An arginine, set in a loop at a site rich in tyrosines, marked the surface of the target, an intradiol ring-cleavage dioxygenase domain-containing protein from Pseudomonadota. The binder was a 118-residue nanobody, numbered sequentially along its chain. Every complex was modelled, and every outcome was a prediction, not a measurement.

Target sequence: MSGSVVNILNQSGVVRSDIRTSIGAYSGTATGVKLDLTITVVDKSLGCQPVSGYAVYIWHCTANGNYSLYSSGYTTQNYLRGVQVTDANGKVTFTTIFPGCYNGRMPHIHVEVFAGLSTATTHANAVKTTQFAFDRSVCQTLYTTSSLYGSSSTALAGITFASDNVFNDDTAAELAASTVAISGDASSGYTGTVTLTIA

Starting nanobody and first parent sequence: EVQLVESGGGLVQPGGSLTLSCAASGFTNGFDWMAWYRQAPGKKRELVAGIEIGGRKNYMDSVKGRFTISRDNAKNSVYLQMNSLRAEDTAVYYCAAAPAPVSLYRYWGQGTLVTVSS

Folding the sequences together gives this model.
Amino acid sequence: MSGSVVNILNQSGVVRSDIRTSIGAYSGTATGVKLDLTITVVDKSLGCQPVSGYAVYIWHCTANGNYSLYSSGYTTQNYLRGVQVTDANGKVTFTTIFPGCYNGRMPHIHVEVFAGLSTATTHANAVKTTQFAFDRSVCQTLYTTSSLYGSSSTALAGITFASDNVFNDDTAAELAASTVAISGDASSGYTGTVTLTIA
Amino acid sequence: EVQLVESGGGLVQPGGSLTLSCAASGFTNGFDWMAWYRQAPGKKRELVAGIEIGGRKNYMDSVKGRFTISRDNAKNSVYLQMNSLRAEDTAVYYCAAAPAPVSLYRYWGQGTLVTVSS
């Protein structure tokens, strides 16, 4: 485990769409089923209009539930972390892998939003910090049928949305809104869409 | 507001033991990740041990086998059992909590001093 506090937002190359490979002095490529994720950022105070020029930072665990930069055996990787800036339609797109699962949490992707790329230098500047959820049956199918996700099947069996410490205080509408709409499958890869509301 | 309060620091002889405690308040959902960091004079703050909400632990190499991290999720508390203490363990120890195991931001306690000296 690294003994130092690491802030990947300062790393050259973090602004990228494909987050499956490590950047800089770090090495490796995350193995998993491809997920093409599109996030639309809208501002509630503007009547849920899409907002352009916002930096969106995402990160998530590997197929077997480990975090780059932190988990034992993963401290020399910084993959599955990246930043994109919303286009004229308020959209960013990432190419990643479908996240795994670890004990105590439902499968999820972490998200921080910044008002612009110039402020995406430290997480203290985030205007929104939240998490995206995934439908349980989609995760269960992937985790039980793909050898890449075997340990995540065990972790998923031990958790529900009601027992997940993050999602258990969401209303049904809030959880539905933060759940990635998934199409595709393990052989063709997944496409995901989700809307993130700021303000 | 989130508050982290450490306790249990003190003066101890080499080879001795201490237990550090940290209680977190002001966060209704609990923390996915809690940890102990330390900072010796003139050095950068470094991660000593981390523990995820599901109980998975991680340690810096120099403390493996000597230190044990644990948590009580019902109390939003994290503990560090430090055995076989060495002079090099002298530092201010800080409790940290975050919504994710790989912290991009963390809430910090005020710190508790551990001095290992004969």
């Amino acid at each position: 485990m690294s003994g130092s506090v690491v802030n990947i937002l300062n790393q050259s190359g973090v602004v990228r769409s494909d987050i499956r490979t490590s950047i800089g002095a770090y090495s490796g490529t995350a193995t998993g089923v491809k997920l093409d994720l599109t996030i639309t950022v809208v501002d509630k105070s503007l009547g849920c209009q899409p907002v352009s020029g916002y930096a969106v930072y995402i990160w998530h665990c590997t197929a077997n539930g480990n975090y780059s930069l932190y988990s034992s055996g993963y401290t020399t990787q910084n993959y599955l972390r990246g930043v994109q800036v919303t286009d004229a339609n308020g959209k960013v797109t990432f190419t990643t892998i479908f996240p795994g699962c670890y004990n105590g949490r439902m499968p999820h992707i972490h998200v921080e939003v910044f008002a612009g790329l110039s402020t995406a230098t430290t997480h203290a500047n985030a205007v929104k910090t939240t998490q995206f959820a995934f439908d349980r049956s989609v995760c269960q199918t992937l985790y039980t049928t793909s050898s890449l996700y075997g340990s995540s099947s065990t972790a998923l069996a031990g958790i529900t949305f009601a027992s997940d410490n993050v999602f258990n205080d969401d209303t049904a509408a809030e959880l539905a809104a933060s759940t990635v709409a998934i199409s595709g499958d393990a052989s063709s890869g997944y496409t995901g869409t989700v809307t993130l509301t700021i303000a | 507001e989130v508050q982290l309060v450490e306790s249990g620091g003190g003066l101890v002889q080499p080879g001795g033991s201490l237990t550090l405690s940290c209680a977190a308040s002001g966060f209704t959902n609990g923390f996915d990740w809690m940890a102990w960091y330390r900072q010796a004079p003139g050095k950068k703050r470094e991660l000593v041990a981390g523990i995820e909400i599901g109980g998975r632990k991680n340690y810096m190499d120099s403390v493996k086998g000597r230190f044990t991290i644990s948590r009580d999720n019902a109390k939003n508390s994290v503990y560090l059992q430090m055995n076989s203490l060495r002079a090099e363990d002298t530092a201010v120890y800080y409790c940290a909590a975050a919504p994710a195991p790989v912290s991009l931001y963390r809430y910090w306690g005020q710190g508790t001093l551990v001095t290992v000296s004969s």

Trial 1 made N58→Y in the nanobody framework, where the asparagine lay against target M1. The substitution greatly weakened predicted binding. No reliable pose emerged, perhaps because the ring was too bulky for this spot.

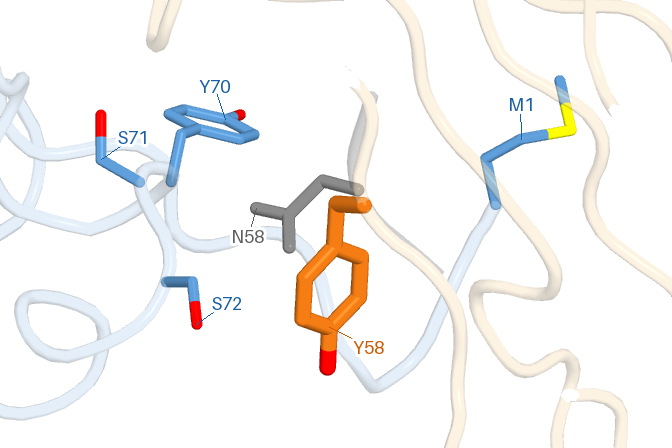
N58→Y beside target M1, Y70 and S71, with the old side chain gray, the new one orange and target residues blue. Throughout, dashed lines are the polar contacts of just the one model drawn; the description keeps to bonds found in a majority of the models.

Trial 2 made D32→K in CDR1, whose aspartate had formed a salt bridge with target R105 and a hydrogen bond with Y102. The computed outcome was a large loss of binding. The complex became uncertain, probably because lysine turned attraction to the arginine into repulsion.

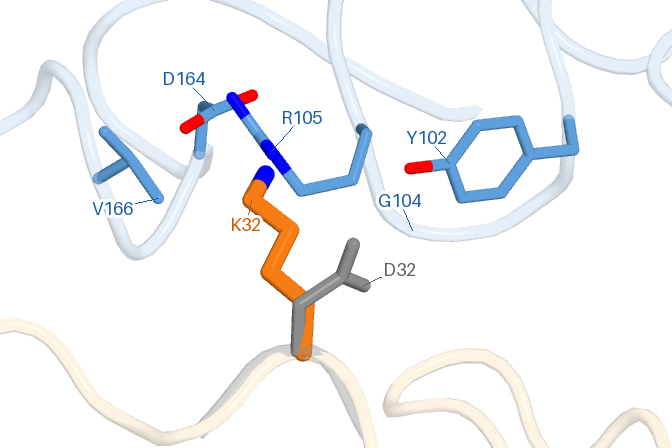
D32→K laid onto the parent's pose, near target Y102 and R105.

Trial 3 made L104→T in CDR3, where leucine had rested on target Y57. With this substitution, the target was expected to be held more tightly, and the variant became the parent sequence. Threonine contacted target H123; a smaller, polar side chain may have better suited these partly polar surroundings.

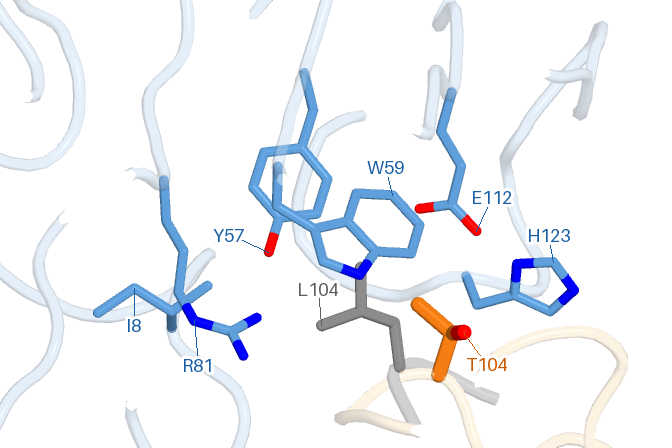
L104→T among target Y57, E112 and H123.

Trial 4 made I53→D/R106→L. In CDR2, I53 had pressed against target G104, R105 and N165, while R106 in CDR3 had hydrogen-bonded to target H123. The pair sharply weakened modelled binding and left no dependable pose. Losing the isoleucine's nonpolar packing was a plausible cause, but neither substitution was tested alone.

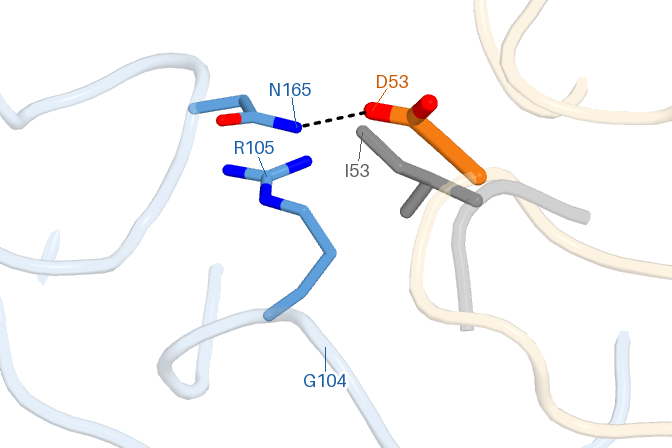
I53→D beside target G104, R105 and N165.

Trial 5 made G54→Y/S103→P. In CDR2, G54 had grazed target N103 and G104, and in CDR3, S103 had grazed target V6. The predicted outcome was a steep loss of binding, with the nanobody's placement unresolved. Tyrosine may have crowded the target loop, or proline may have distorted CDR3.

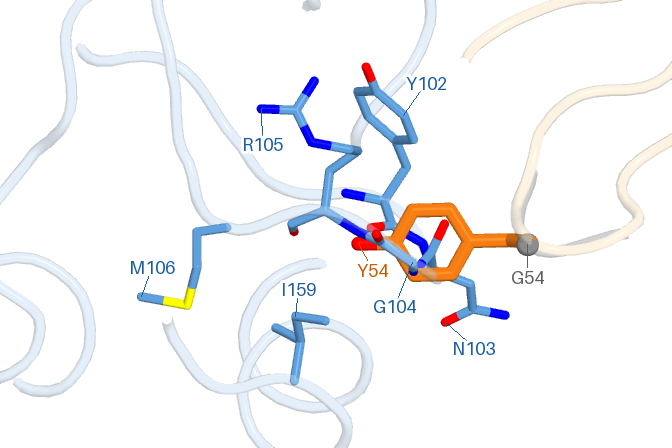
G54→Y laid onto the parent's pose, near target N103 and G104.

Trial 6 made Y105→R in CDR3, where the tyrosine had no consistent target contact in the parent sequence. With arginine there, the target was predicted to be held far more weakly. No trustworthy pose remained, and the contacts did not explain the loss.

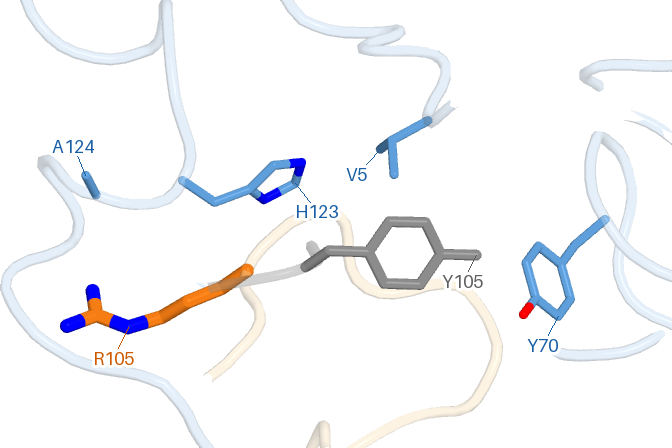
Y105→R with target V5, Y70 and H123.

Trial 7 made Y105→D, giving the same loosely engaged position a negative charge. This also greatly weakened computed binding and left the pose in doubt. Since both charges fared badly, the aromatic ring may have mattered, perhaps by supporting the shape of CDR3.

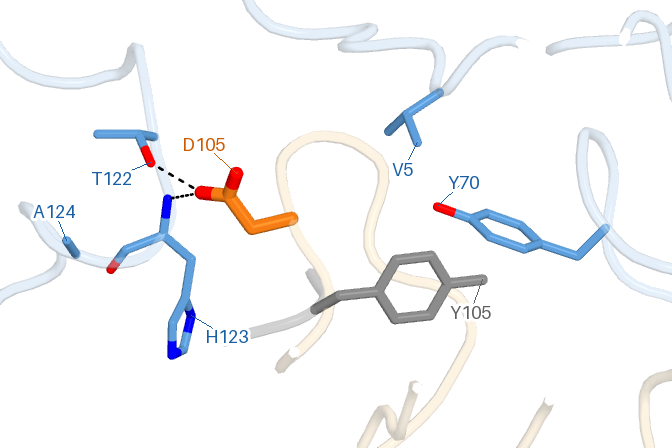
Y105→D with target T122, H123 and A124.

Trial 8 made R56→I in CDR2. The arginine had hydrogen-bonded to target N66 and the backbone of G65, and leaned on Y102. The result was a large predicted loss of binding. The model settled on no clear complex, likely because isoleucine lacked both the reach and the side-chain hydrogen-bond donors.

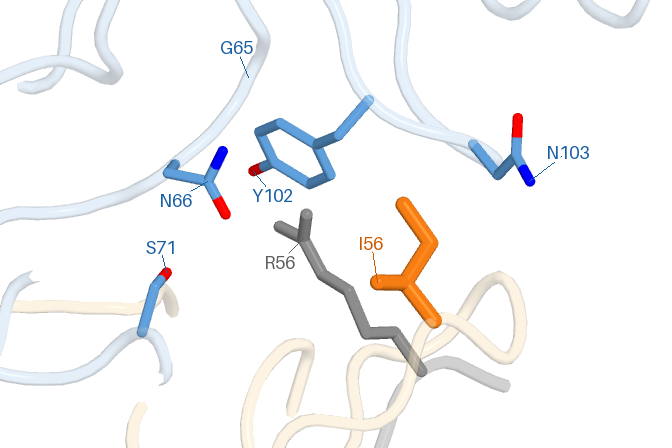
R56→I near target G65, N66 and Y102.

Trial 9 made N29→S/G30→N in CDR1. N29 had touched target N165 and hydrogen-bonded to D169, while G30 had only brushed N165. With both substitutions, the modelled hold on the target was tighter, and they entered the parent sequence. S29 kept just a faint contact with N165, but N30 gained a backbone hydrogen bond to it. That bond may have seated the loop better, though neither change could be credited alone.

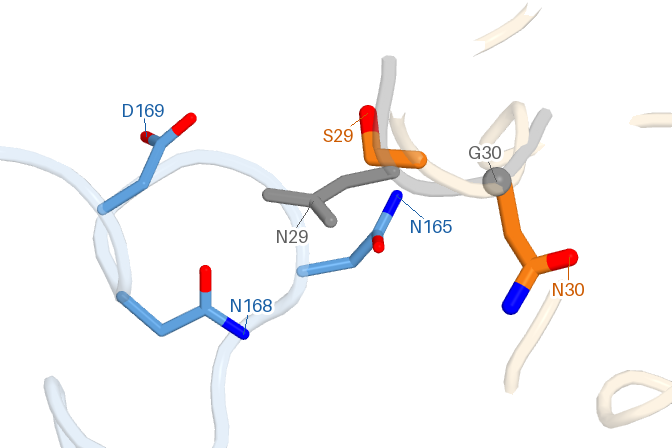
N29→S/G30→N beside target N165, N168 and D169.

Trial 10 made V102→W in CDR3. The valine had nestled against target L69, Y70 and R81, with a backbone hydrogen bond to R81. The substitution severely weakened predicted binding. No credible pose was found, suggesting that the indole overfilled a snug space.

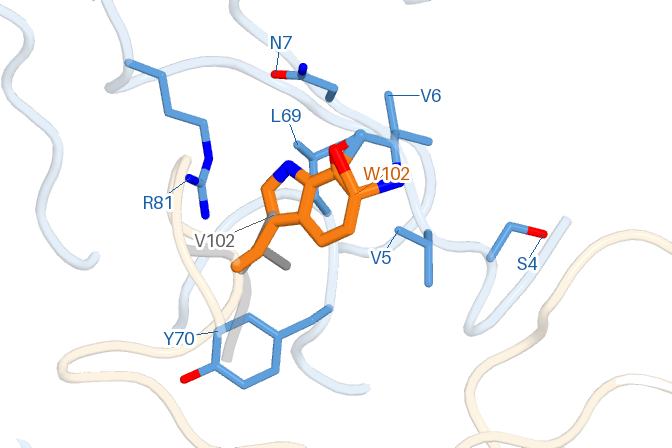
V102→W among target V6, L69, Y70 and R81.

Trial 11 made R106→A, at a CDR3 arginine that by then only skimmed target V5 and V6. The computed outcome was a gain in binding, and the variant became the parent sequence. Alanine made no lasting target contact, so no new interaction explained the gain. Shedding a flexible, charged side chain with no evident partner may have helped.

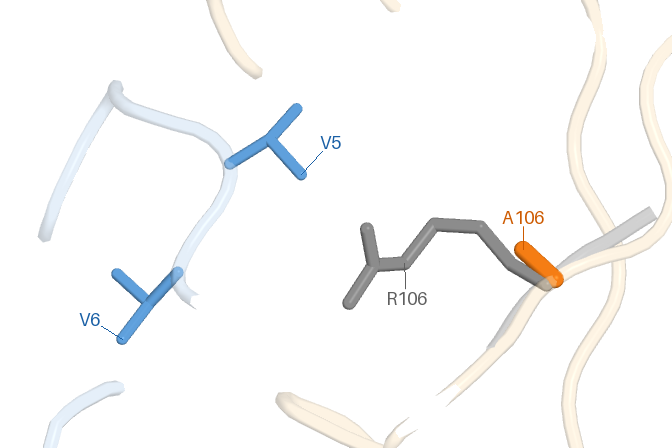
R106→A near target V5 and V6.

Trial 12 made S29→N/G54→D. The nanobody's S29 had lightly touched target N165 and V166, as G54 had target N103 and G104. With this pair, the target was expected to be held much more weakly, and the pose was unreliable. Asparagine had been tolerated at 29 before, albeit next to glycine, so suspicion fell on G54→D, without proof.

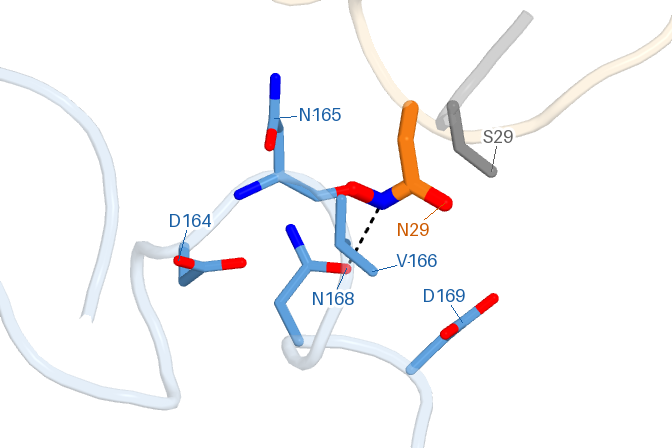
S29→N beside target N165, V166 and D169.

Trial 13 made Y105→R in the updated parent sequence, where the tyrosine lay against target H123. The substitution again greatly weakened modelled binding. No firm pose emerged, consistent with a need for the ring, whether against the histidine or within CDR3.

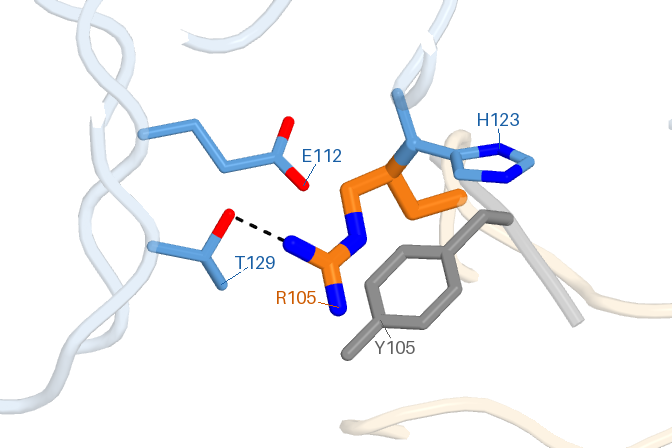
Y105→R with target E112, H123 and T129.

Trial 14 made E52→N in CDR2, where glutamate had made glancing contact with target Y70 and Y102. The predicted outcome was a large loss of binding, with no well-defined complex. Such light contacts did not account for it, although the negative charge may have helped organize the loop.

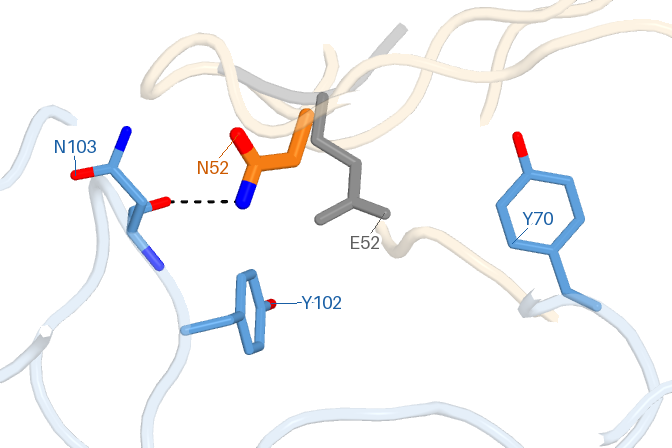
E52→N near target Y70, Y102 and N103.

Trial 15 made V102→L, where valine had contacted target V6, L69 and R81 and kept its backbone hydrogen bond to R81. With leucine, the target was predicted to be held more weakly. The new residue touched L69 and Y70 but lost V6 and R81, including the hydrogen bond. Elsewhere, nanobody E46 gained contact with target G3, and nanobody A100 lost target Y67. Extra bulk probably displaced CDR3, less drastically than with tryptophan.

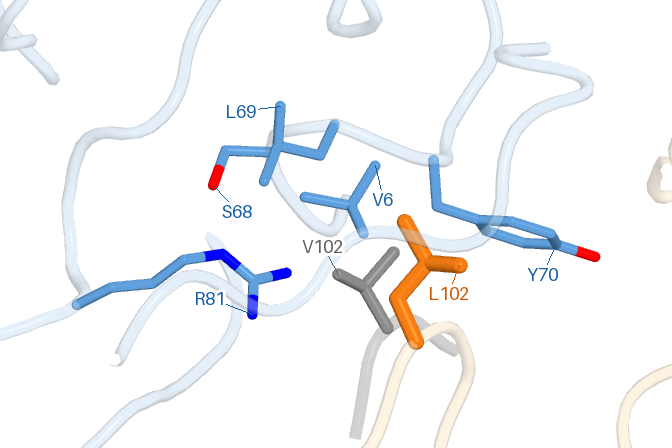
V102→L among target V6, L69, Y70 and R81.

The best design came from trial 11 and carried N29→S/G30→N/L104→T/R106→A. Its predicted binding was far better than that of the starting nanobody, and its interface was modelled with confidence.

Final sequence: EVQLVESGGGLVQPGGSLTLSCAASGFTSNFDWMAWYRQAPGKKRELVAGIEIGGRKNYMDSVKGRFTISRDNAKNSVYLQMNSLRAEDTAVYYCAAAPAPVSTYAYWGQGTLVTVSS

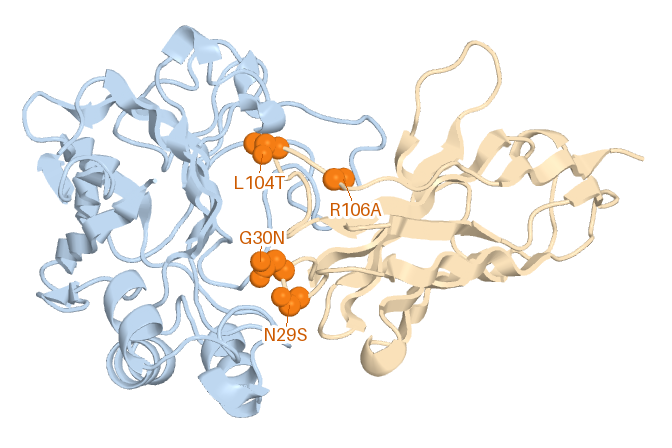
The whole final complex, with the target pale blue, the nanobody pale orange and side chains that differ from the start as orange spheres.

The predictions favored a compact CDR3, with A100 and P101 against target Y67 and a valine-sized residue at 102 beside target V6, L69 and R81. They preferred small, polar T104, which in the final model touched target L9 and Y57 and hydrogen-bonded to E112, followed by aromatic Y105 against target H123 and alanine over arginine at 106.

In the other loops, they favored acidic D32 facing target R105, the long hydrogen-bond donor R56 reaching target G65 and N66, glutamate at 52, and S29 with N30. Nonpolar I53 and tiny G54 seemed worth keeping, although they were changed only in pairs. Nanobody W33 and N58 hydrogen-bonded to target Y70, while framework Y37 and L47 held the target's N-terminal segment; of these four, only N58 was varied. The changes to avoid, by these predictions, were added bulk at 58 or 102, charge reversal at 32, a short nonpolar residue at 56, and either charge at 105.